# Reshaping a minibinder against the immunity protein Imm1

The starting design was a 65-residue minibinder that sat against Imm1, an immunity protein from Pseudonocardiaceae, using mainly its first strand and first helix. All structures and outcomes here are computed predictions of binding, and none came from an assay.

The target, possibly one domain of the full protein: MTSTLARHESYDIAAMTDADALIAMMTTVNGERRTPEAGVLWWLFNSADPTHELIVGVRGDRGCLLWGTAEASFRPADGLNTDHVPYFTWQGHDFEQDPGVETPVERVYQAVREYVTTGQRPTCVQWVPAPL

The starting binder: MKRRRPAFGRLGDLVYEFEYDADLPPLTMTRFRKLLRLAIERGRARPGEPVPDEVADELAREILA

The two are predicted to dock like this:
Amino acid sequence: MTSTLARHESYDIAAMTDADALIAMMTTVNGERRTPEAGVLWWLFNSADPTHELIVGVRGDRGCLLWGTAEASFRPADGLNTDHVPYFTWQGHDFEQDPGVETPVERVYQAVREYVTTGQRPTCVQWVPAPL
Amino acid sequence: MKRRRPAFGRLGDLVYEFEYDADLPPLTMTRFRKLLRLAIERGRARPGEPVPDEVADELAREILA
């Protein structure tokens, strides 16, 4: 795997062997953001088990985390943001993130590494149902 | 002329794209996901197919109310 991962809106972790390449791409994108108040987000999914997905984003020293199933969305129990925070997809679609979805960015990278490695909901996050 | 707000994203292994009334606030990620689940549950859209504009407007208003 090269050290430079091609940039997309989503990544299939079942086709991925190198969590470090994904984290490096996210770290680079985080540093390239021209608007410090807005983040960038991606979908991580598992084609071997398509019933769930990890939605992740980066915004400087914070990032966002959501776990999605067919039935519900889940957020970190200890989410940091008290207001909506703007995140954009790689294509530039605007998604405001709800209160309670942000963590220190290091937690985002930890969750990404765990999801890529295990294919299961990251245990480094305490998950609670996200609001509507 | 009514302005449209684009939305693009994933729910499960399928990608969805639709537009809704730009006078409404942007959907949050959890609300985007809820809109898609409701559209499919209520038979207003099929899995993997675009959400019709009138359905997107109706559900966005309901969710954001």

On the binder's strand, Phe8 lay against the target's Glu9 and His93, while Arg10 reached the target's Ser10, Trp43 and Phe45. On the helix, Met29 nestled into a hydrophobic patch of the target made of Leu41, Trp43, Ile55, Leu66 and Phe95. One turn along, the binder's Arg33 formed a salt bridge with the target's Glu53.

Every replacement below was made in the binder. Each design was built on, and compared with, the running best, which was initially this starting design.

## 1. Positions 12 and 33

Alanine in place of Gly12, with histidine in place of Arg33, was expected to give a much weaker binder. No reliable pose emerged. The loop glycine had made a backbone hydrogen bond to the target's Glu53, and the helical arginine had paired with the same residue. Histidine is shorter and mostly uncharged, so it may have failed to keep that salt bridge, though alanine could also have strained the loop.

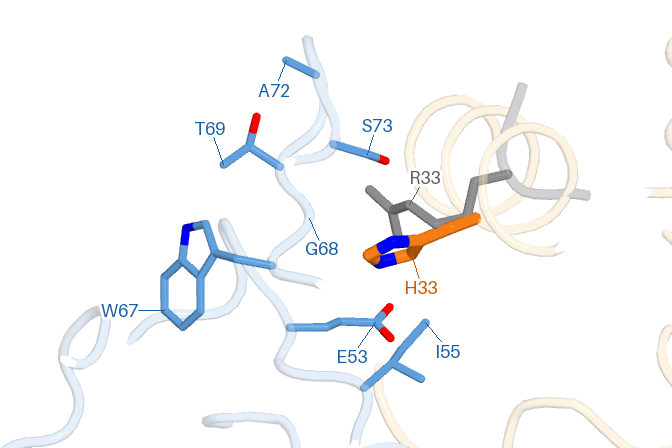
Histidine (orange) in place of Arg33 (gray), with target residues including Glu53, Thr69 and Ser73 in blue. In every panel, a dashed line is a polar contact in that particular model; some don't hold up in repeat predictions, and the text doesn't count them.

## 2. Positions 8 and 10

With alanine in place of Phe8 and isoleucine in place of Arg10, predicted affinity was far lower, and the binder's placement became uncertain. Alanine removed the ring that had met the target's Glu9 and His93. Isoleucine lacked the polar groups arginine offered near the target's Ser10. Either strand replacement could have been responsible.

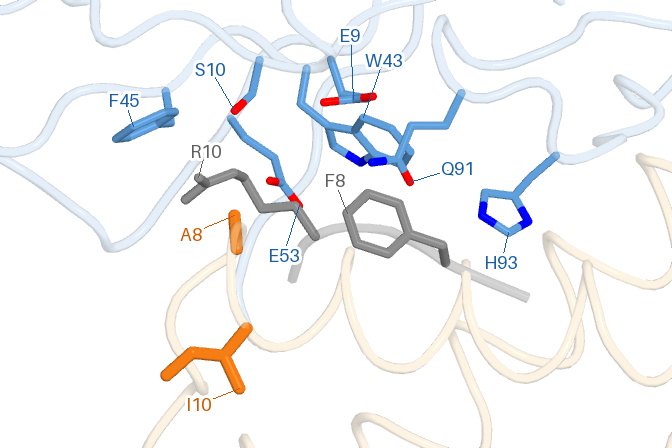
Alanine in place of Phe8 and isoleucine in place of Arg10, overlaid on the earlier pose near the target's Glu9, Ser10, Trp43 and His93.

## 3. Position 9

Leucine in place of Gly9 was expected to reduce affinity. This strand glycine had only grazed the target's Trp43, and the new design had no trustworthy pose. The contacts offered little explanation, but the strand may have needed glycine's small size or flexibility.

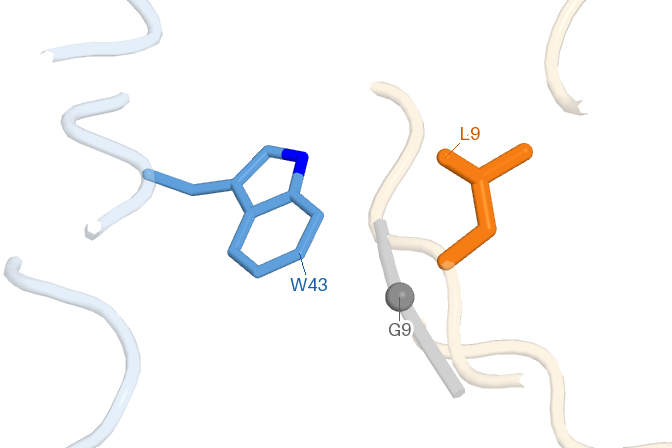
Leucine in place of Gly9, beside the target's Trp43.

## 4. Positions 8 and 34

Histidine in place of Phe8 and arginine in place of Lys34 were together predicted to destabilize the complex severely. Previously, the strand's phenylalanine had touched the target's Glu9 and His93, and the helix's lysine had rested on its Leu132. One replacement kept a ring and the other a positive charge, yet no dependable arrangement was found, leaving the cause open.

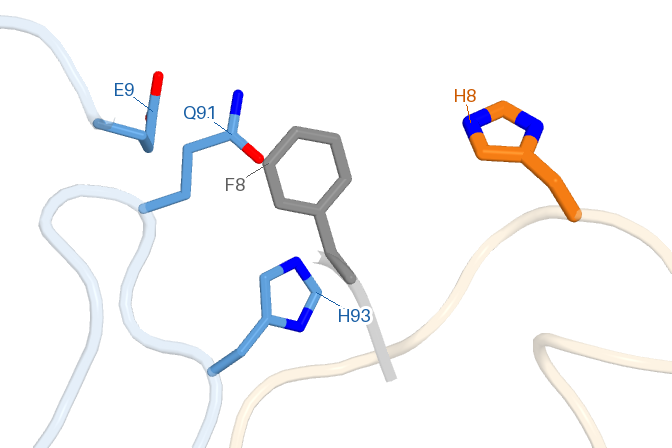
Histidine in place of Phe8, overlaid on the earlier pose with the target's Glu9, Gln91 and His93.

## 5. Positions 29 and 37

Phenylalanine in place of Met29, alongside leucine in place of Arg37, was expected to enhance affinity greatly. Phe29 kept all five of methionine's hydrophobic partners, reached the target's Gln97 as well, and formed a backbone-to-backbone hydrogen bond with its Glu96. A broad, rigid ring plausibly filled this patch better than a flexible chain.

Farther along the helix, Leu37 met the target's Ala70, a nonpolar match, where arginine had met Glu71. The binder's Arg10 also gained a salt bridge to the target's Glu9 while leaving Phe45. Neither replacement could be credited alone, and both were carried into the new running best.

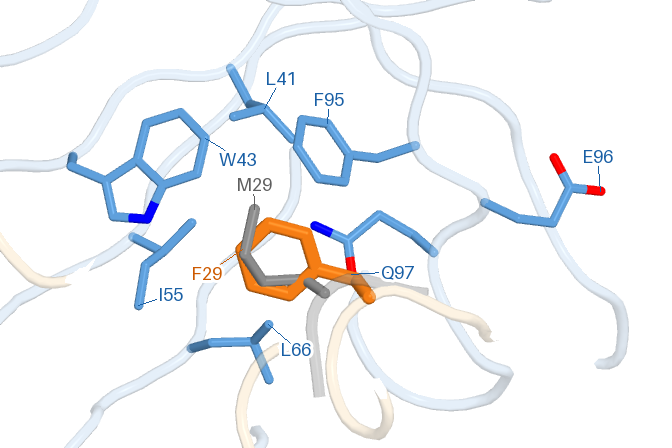
Phenylalanine in place of Met29, among the target's Leu41, Trp43, Ile55, Leu66 and Phe95.

## 6. Positions 10 and 29

The design with tyrosine in place of Arg10 and threonine in place of Phe29 was expected to be a far weaker binder. It could not be placed with confidence. Tyrosine had no charge to pair with the target's Glu9, and small, polar threonine was probably a poor filler for the hydrophobic patch. Both losses may have mattered.

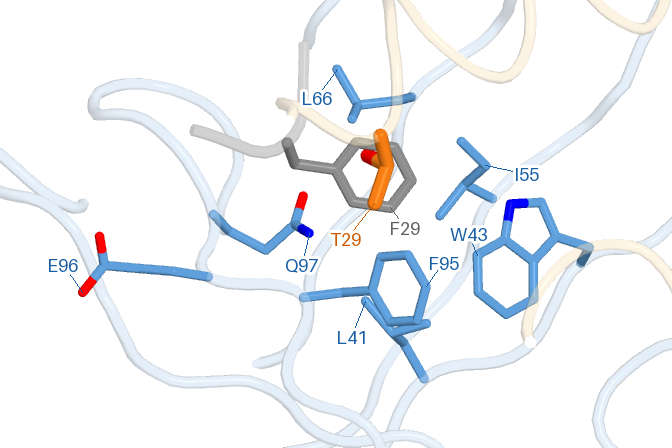
Threonine in place of Phe29, with the target's Trp43, Ile55, Leu66 and Phe95.

## 7. Position 33

Tryptophan in place of Arg33 was expected to hurt badly, and it left the pose unresolved. Besides pairing with the target's Glu53, arginine had lain against Gly68 and hydrogen-bonded to Ser73 and the backbone of Thr69 and Ala72. A bulky, neutral ring with a single hydrogen-bond donor presumably could not serve so many polar partners.

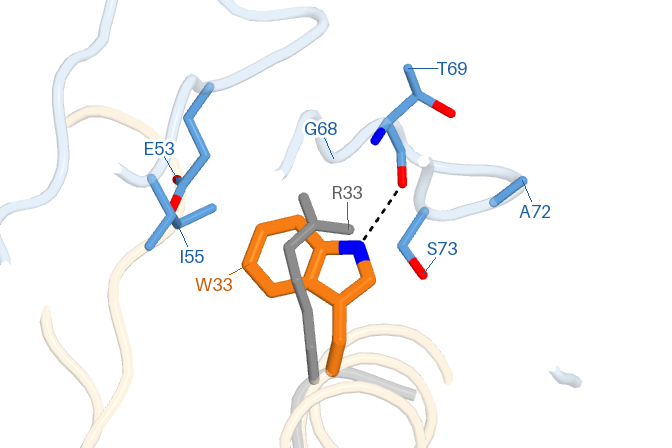
Tryptophan in place of Arg33, near the target's Glu53, Gly68, Thr69, Ala72 and Ser73.

## 8. Position 31

Predicted affinity was lower with glutamate in place of Arg31. The new helix side chain still touched the target's Leu132 but lost the hydrogen bond to its backbone, probably because glutamate cannot donate one as arginine does. The binder's Arg10 also lost its backbone hydrogen bond to the target's Trp43.

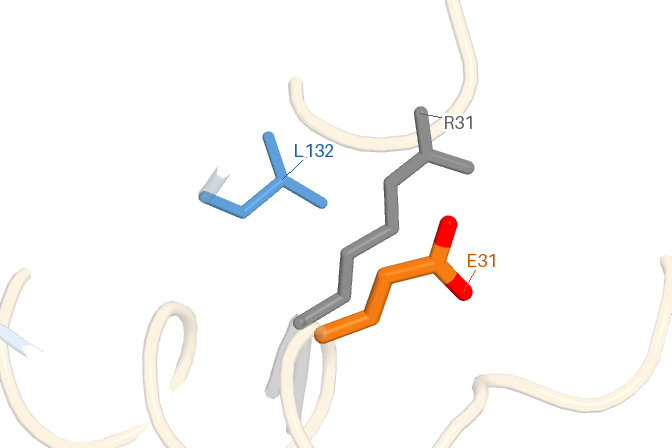
Glutamate in place of Arg31, next to the target's Leu132.

## 9. Position 32

Lysine in place of Phe32 was predicted to stabilize the complex substantially. Phenylalanine had simply leaned on the target's Phe95. Lysine kept that contact and added a hydrogen bond to the backbone of the target's Asp94. Its hydrocarbon stem and charged tip seemed well suited to a loop that is both aromatic and acidic. Although the binder's Thr30 lost its hydrogen bonds to the target's Asp98, Lys32 joined Phe29 and Leu37 in the running best.

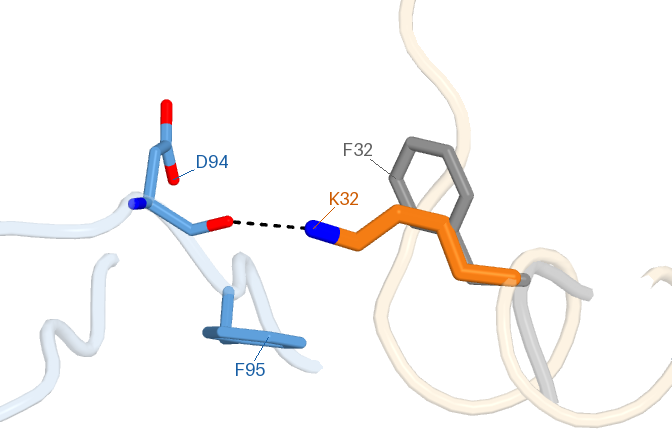
Lysine in place of Phe32, beside the target's Asp94 and Phe95.

## 10. Position 30

With tryptophan in place of Thr30, the design was expected to be a much weaker binder. Near the start of the helix, threonine had lightly brushed the target's Leu66, Ser73, Asp98 and residues 130 to 132. No credible pose remained, suggesting that this enclosed spot had too little room for so large a ring.

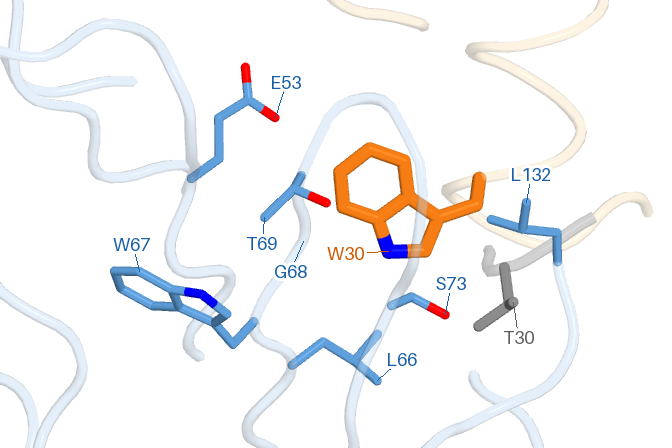
Tryptophan in place of Thr30, with the target's Leu66, Ser73 and Leu132.

## 11. Positions 8 and 9

Tryptophan in place of Phe8, combined with asparagine in place of Gly9, was expected to reduce affinity sharply. Phe8 had contacted the target's Glu9, His93 and Phe95, with Gly9 just skimming Phe95. Added bulk at either position might have disturbed the strand, but the pose was too uncertain to tell.

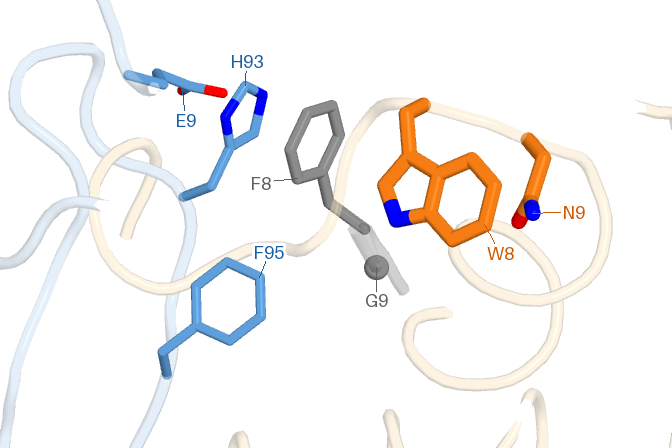
Tryptophan in place of Phe8 and asparagine in place of Gly9, overlaid on the earlier pose by the target's Glu9, His93 and Phe95.

## 12. Positions 29 and 33

Aspartate in place of Phe29 and tyrosine in place of Arg33 left predicted affinity far lower, with no convincing binding position. The pair put a charge where the target's hydrophobic patch had held a ring, and removed the charge that had matched its Glu53. Either mismatch might have been enough.

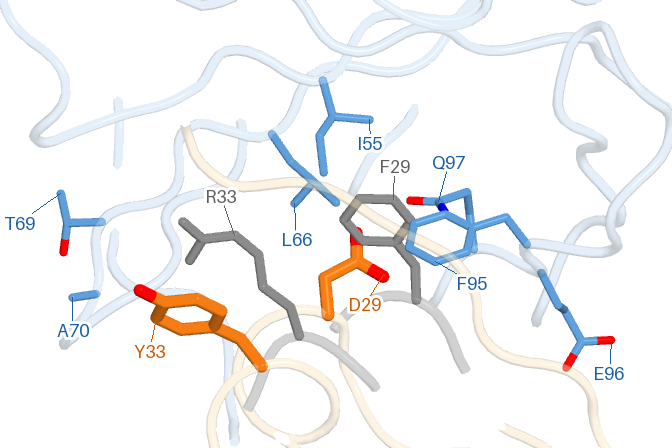
Aspartate in place of Phe29 and tyrosine in place of Arg33, near the target's Ile55, Leu66, Thr69 and Phe95.

## 13. Position 9

Isoleucine in place of Gly9 was predicted to destabilize the complex. Glycine had scarcely met the target's Phe95, and isoleucine made only glancing contact with Phe95 and Trp43. Small contact gains elsewhere did not explain the decline. As with leucine, a large side chain apparently suited this strand position less well than glycine.

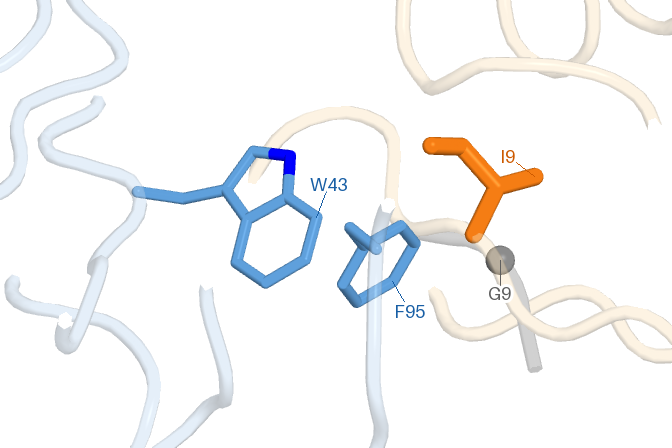
Isoleucine in place of Gly9, with the target's Trp43 and Phe95.

## 14. Position 37

Valine in place of Leu37 was expected to hurt considerably. Both side chains touched the target's Ala70, but the binder's Phe29 lost contact with the target's Leu41. Valine branches close to the backbone and is less comfortable in a helix, so it may have shifted this one. The contacts alone hardly accounted for so large a drop.

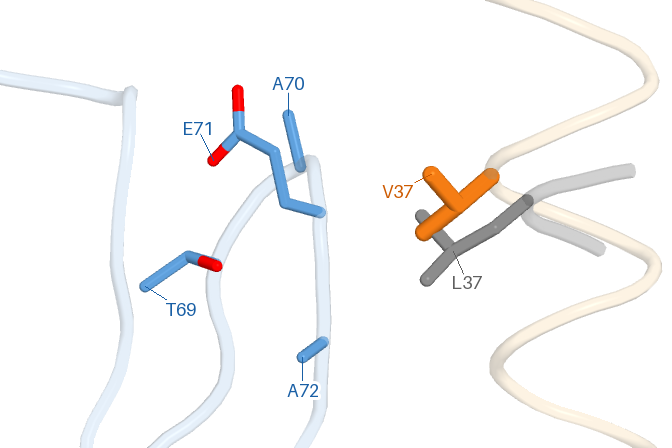
Valine in place of Leu37, beside the target's loop from Thr69 to Ala72.

## 15. Position 37

Histidine in place of Leu37 left predicted affinity about the same. It kept the contact with the target's Ala70, while the binder's Arg33 lost its hydrogen bond to the backbone of the target's Ala72. Strong hydrophobicity thus seemed unnecessary here. Leucine stayed in the running best.

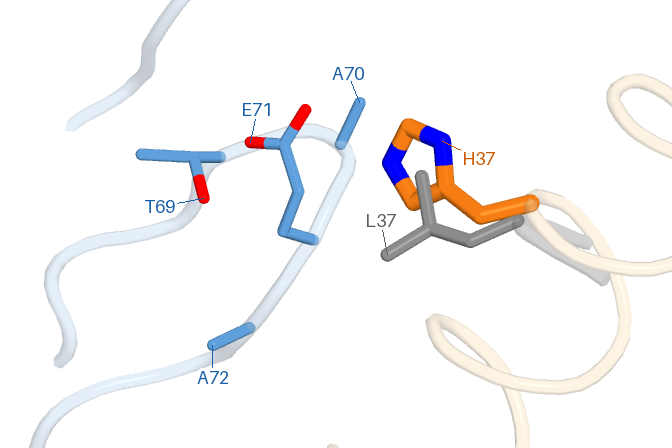
Histidine in place of Leu37, with the target's Thr69, Ala70, Glu71 and Ala72.

## 16. Position 31

Leucine in place of Arg31 was expected to make a far weaker binder. Like glutamate, it touched the target's Leu132 without bonding to its backbone. Nearby, the binder's Thr28 lost a hydrogen bond to the target's Asp98, while Phe29 and Thr30 gained backbone bonds to it. Both replacements of Arg31 pointed to a need for a hydrogen-bond donor, though why leucine cost more was unclear.

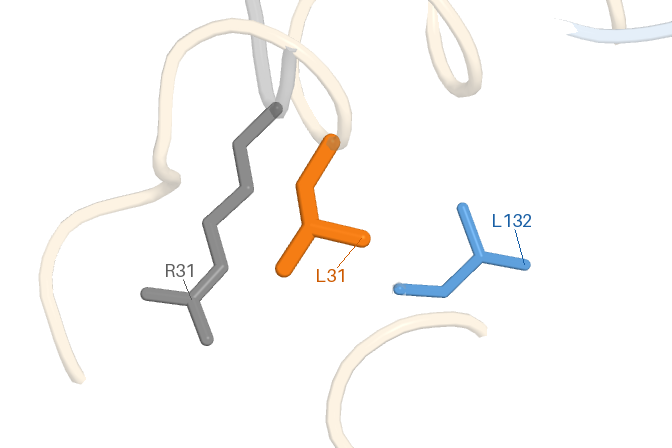
Leucine in place of Arg31, against the target's Leu132.

## 17. Position 8

Isoleucine in place of Phe8 was expected to make little difference to affinity. It kept contact with the target's His93 but no longer reached Glu9 or Phe95. A strand-friendly hydrophobic side chain apparently sufficed, even without a ring. The running best retained Phe8.

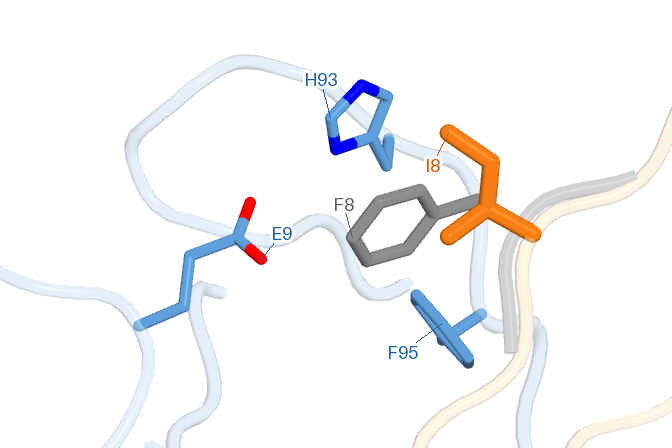
Isoleucine in place of Phe8, near the target's Glu9, His93 and Phe95.

## 18. Position 11

Phenylalanine in place of Leu11 was expected to reduce affinity. Leucine had only brushed the target's Glu53, whereas the ring pressed against Glu53, Thr69 and Ala70. However, the binder's Arg10 and Gly12 lost their backbone hydrogen bonds to the target's Trp43 and Glu53, respectively. The extra bulk may have pushed the strand out of position.

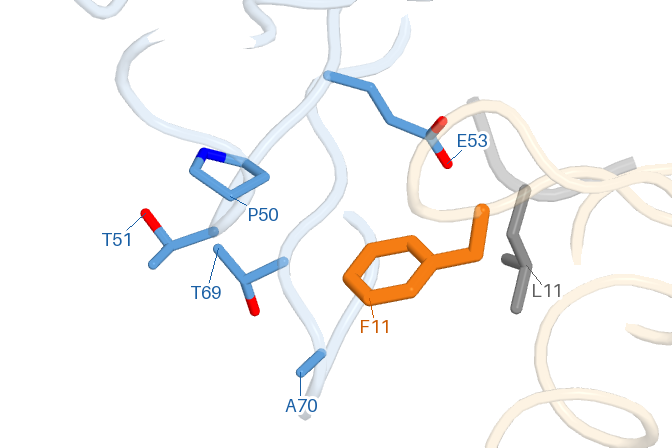
Phenylalanine in place of Leu11, with the target's Glu53, Thr69 and Ala70.

## What the predictions favor against Imm1

Design 9 was the best overall, with a confidently modelled interface and much higher predicted affinity than the start. It carried phenylalanine in place of Met29, lysine in place of Phe32 and leucine in place of Arg37.

Its sequence: MKRRRPAFGRLGDLVYEFEYDADLPPLTFTRKRKLLLLAIERGRARPGEPVPDEVADELAREILA

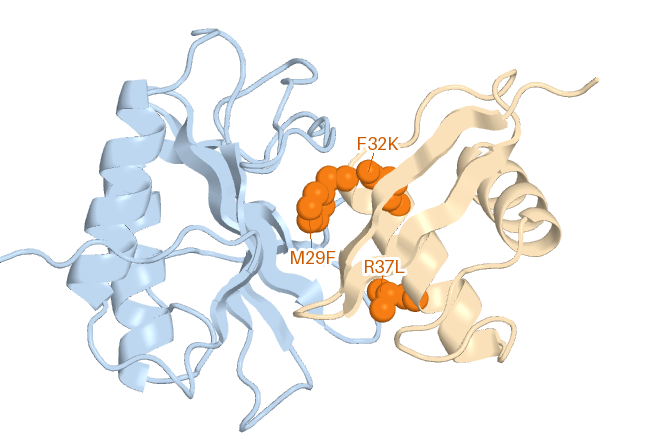
The final complex, with the target pale blue, the binder pale orange and the side chains that differ from the start as orange spheres.

On the binder's helix, the predictions favored a large hydrophobic side chain at position 29, facing the target's patch around Trp43 and Phe95. Around it they favored long, positively charged hydrogen-bond donors: Arg31 for the target's Leu132 backbone, Lys32 for its Asp94 backbone, and Arg33 for Glu53 and the stretch from Thr69 to Ser73. Position 37 accepted leucine or histidine.

On the binder's strand, they favored phenylalanine or isoleucine at position 8 and glycine at 9. Arg10 and the loop's Gly12 also looked worth keeping for their hydrogen bonds, although each was only changed alongside another residue.

The modelled results argued against added bulk at binder positions 9, 11 and 30, valine at 37, and giving up the arginine at 31 or 33. Small polar or charged residues at 29 also looked risky, though they appeared only in paired replacements.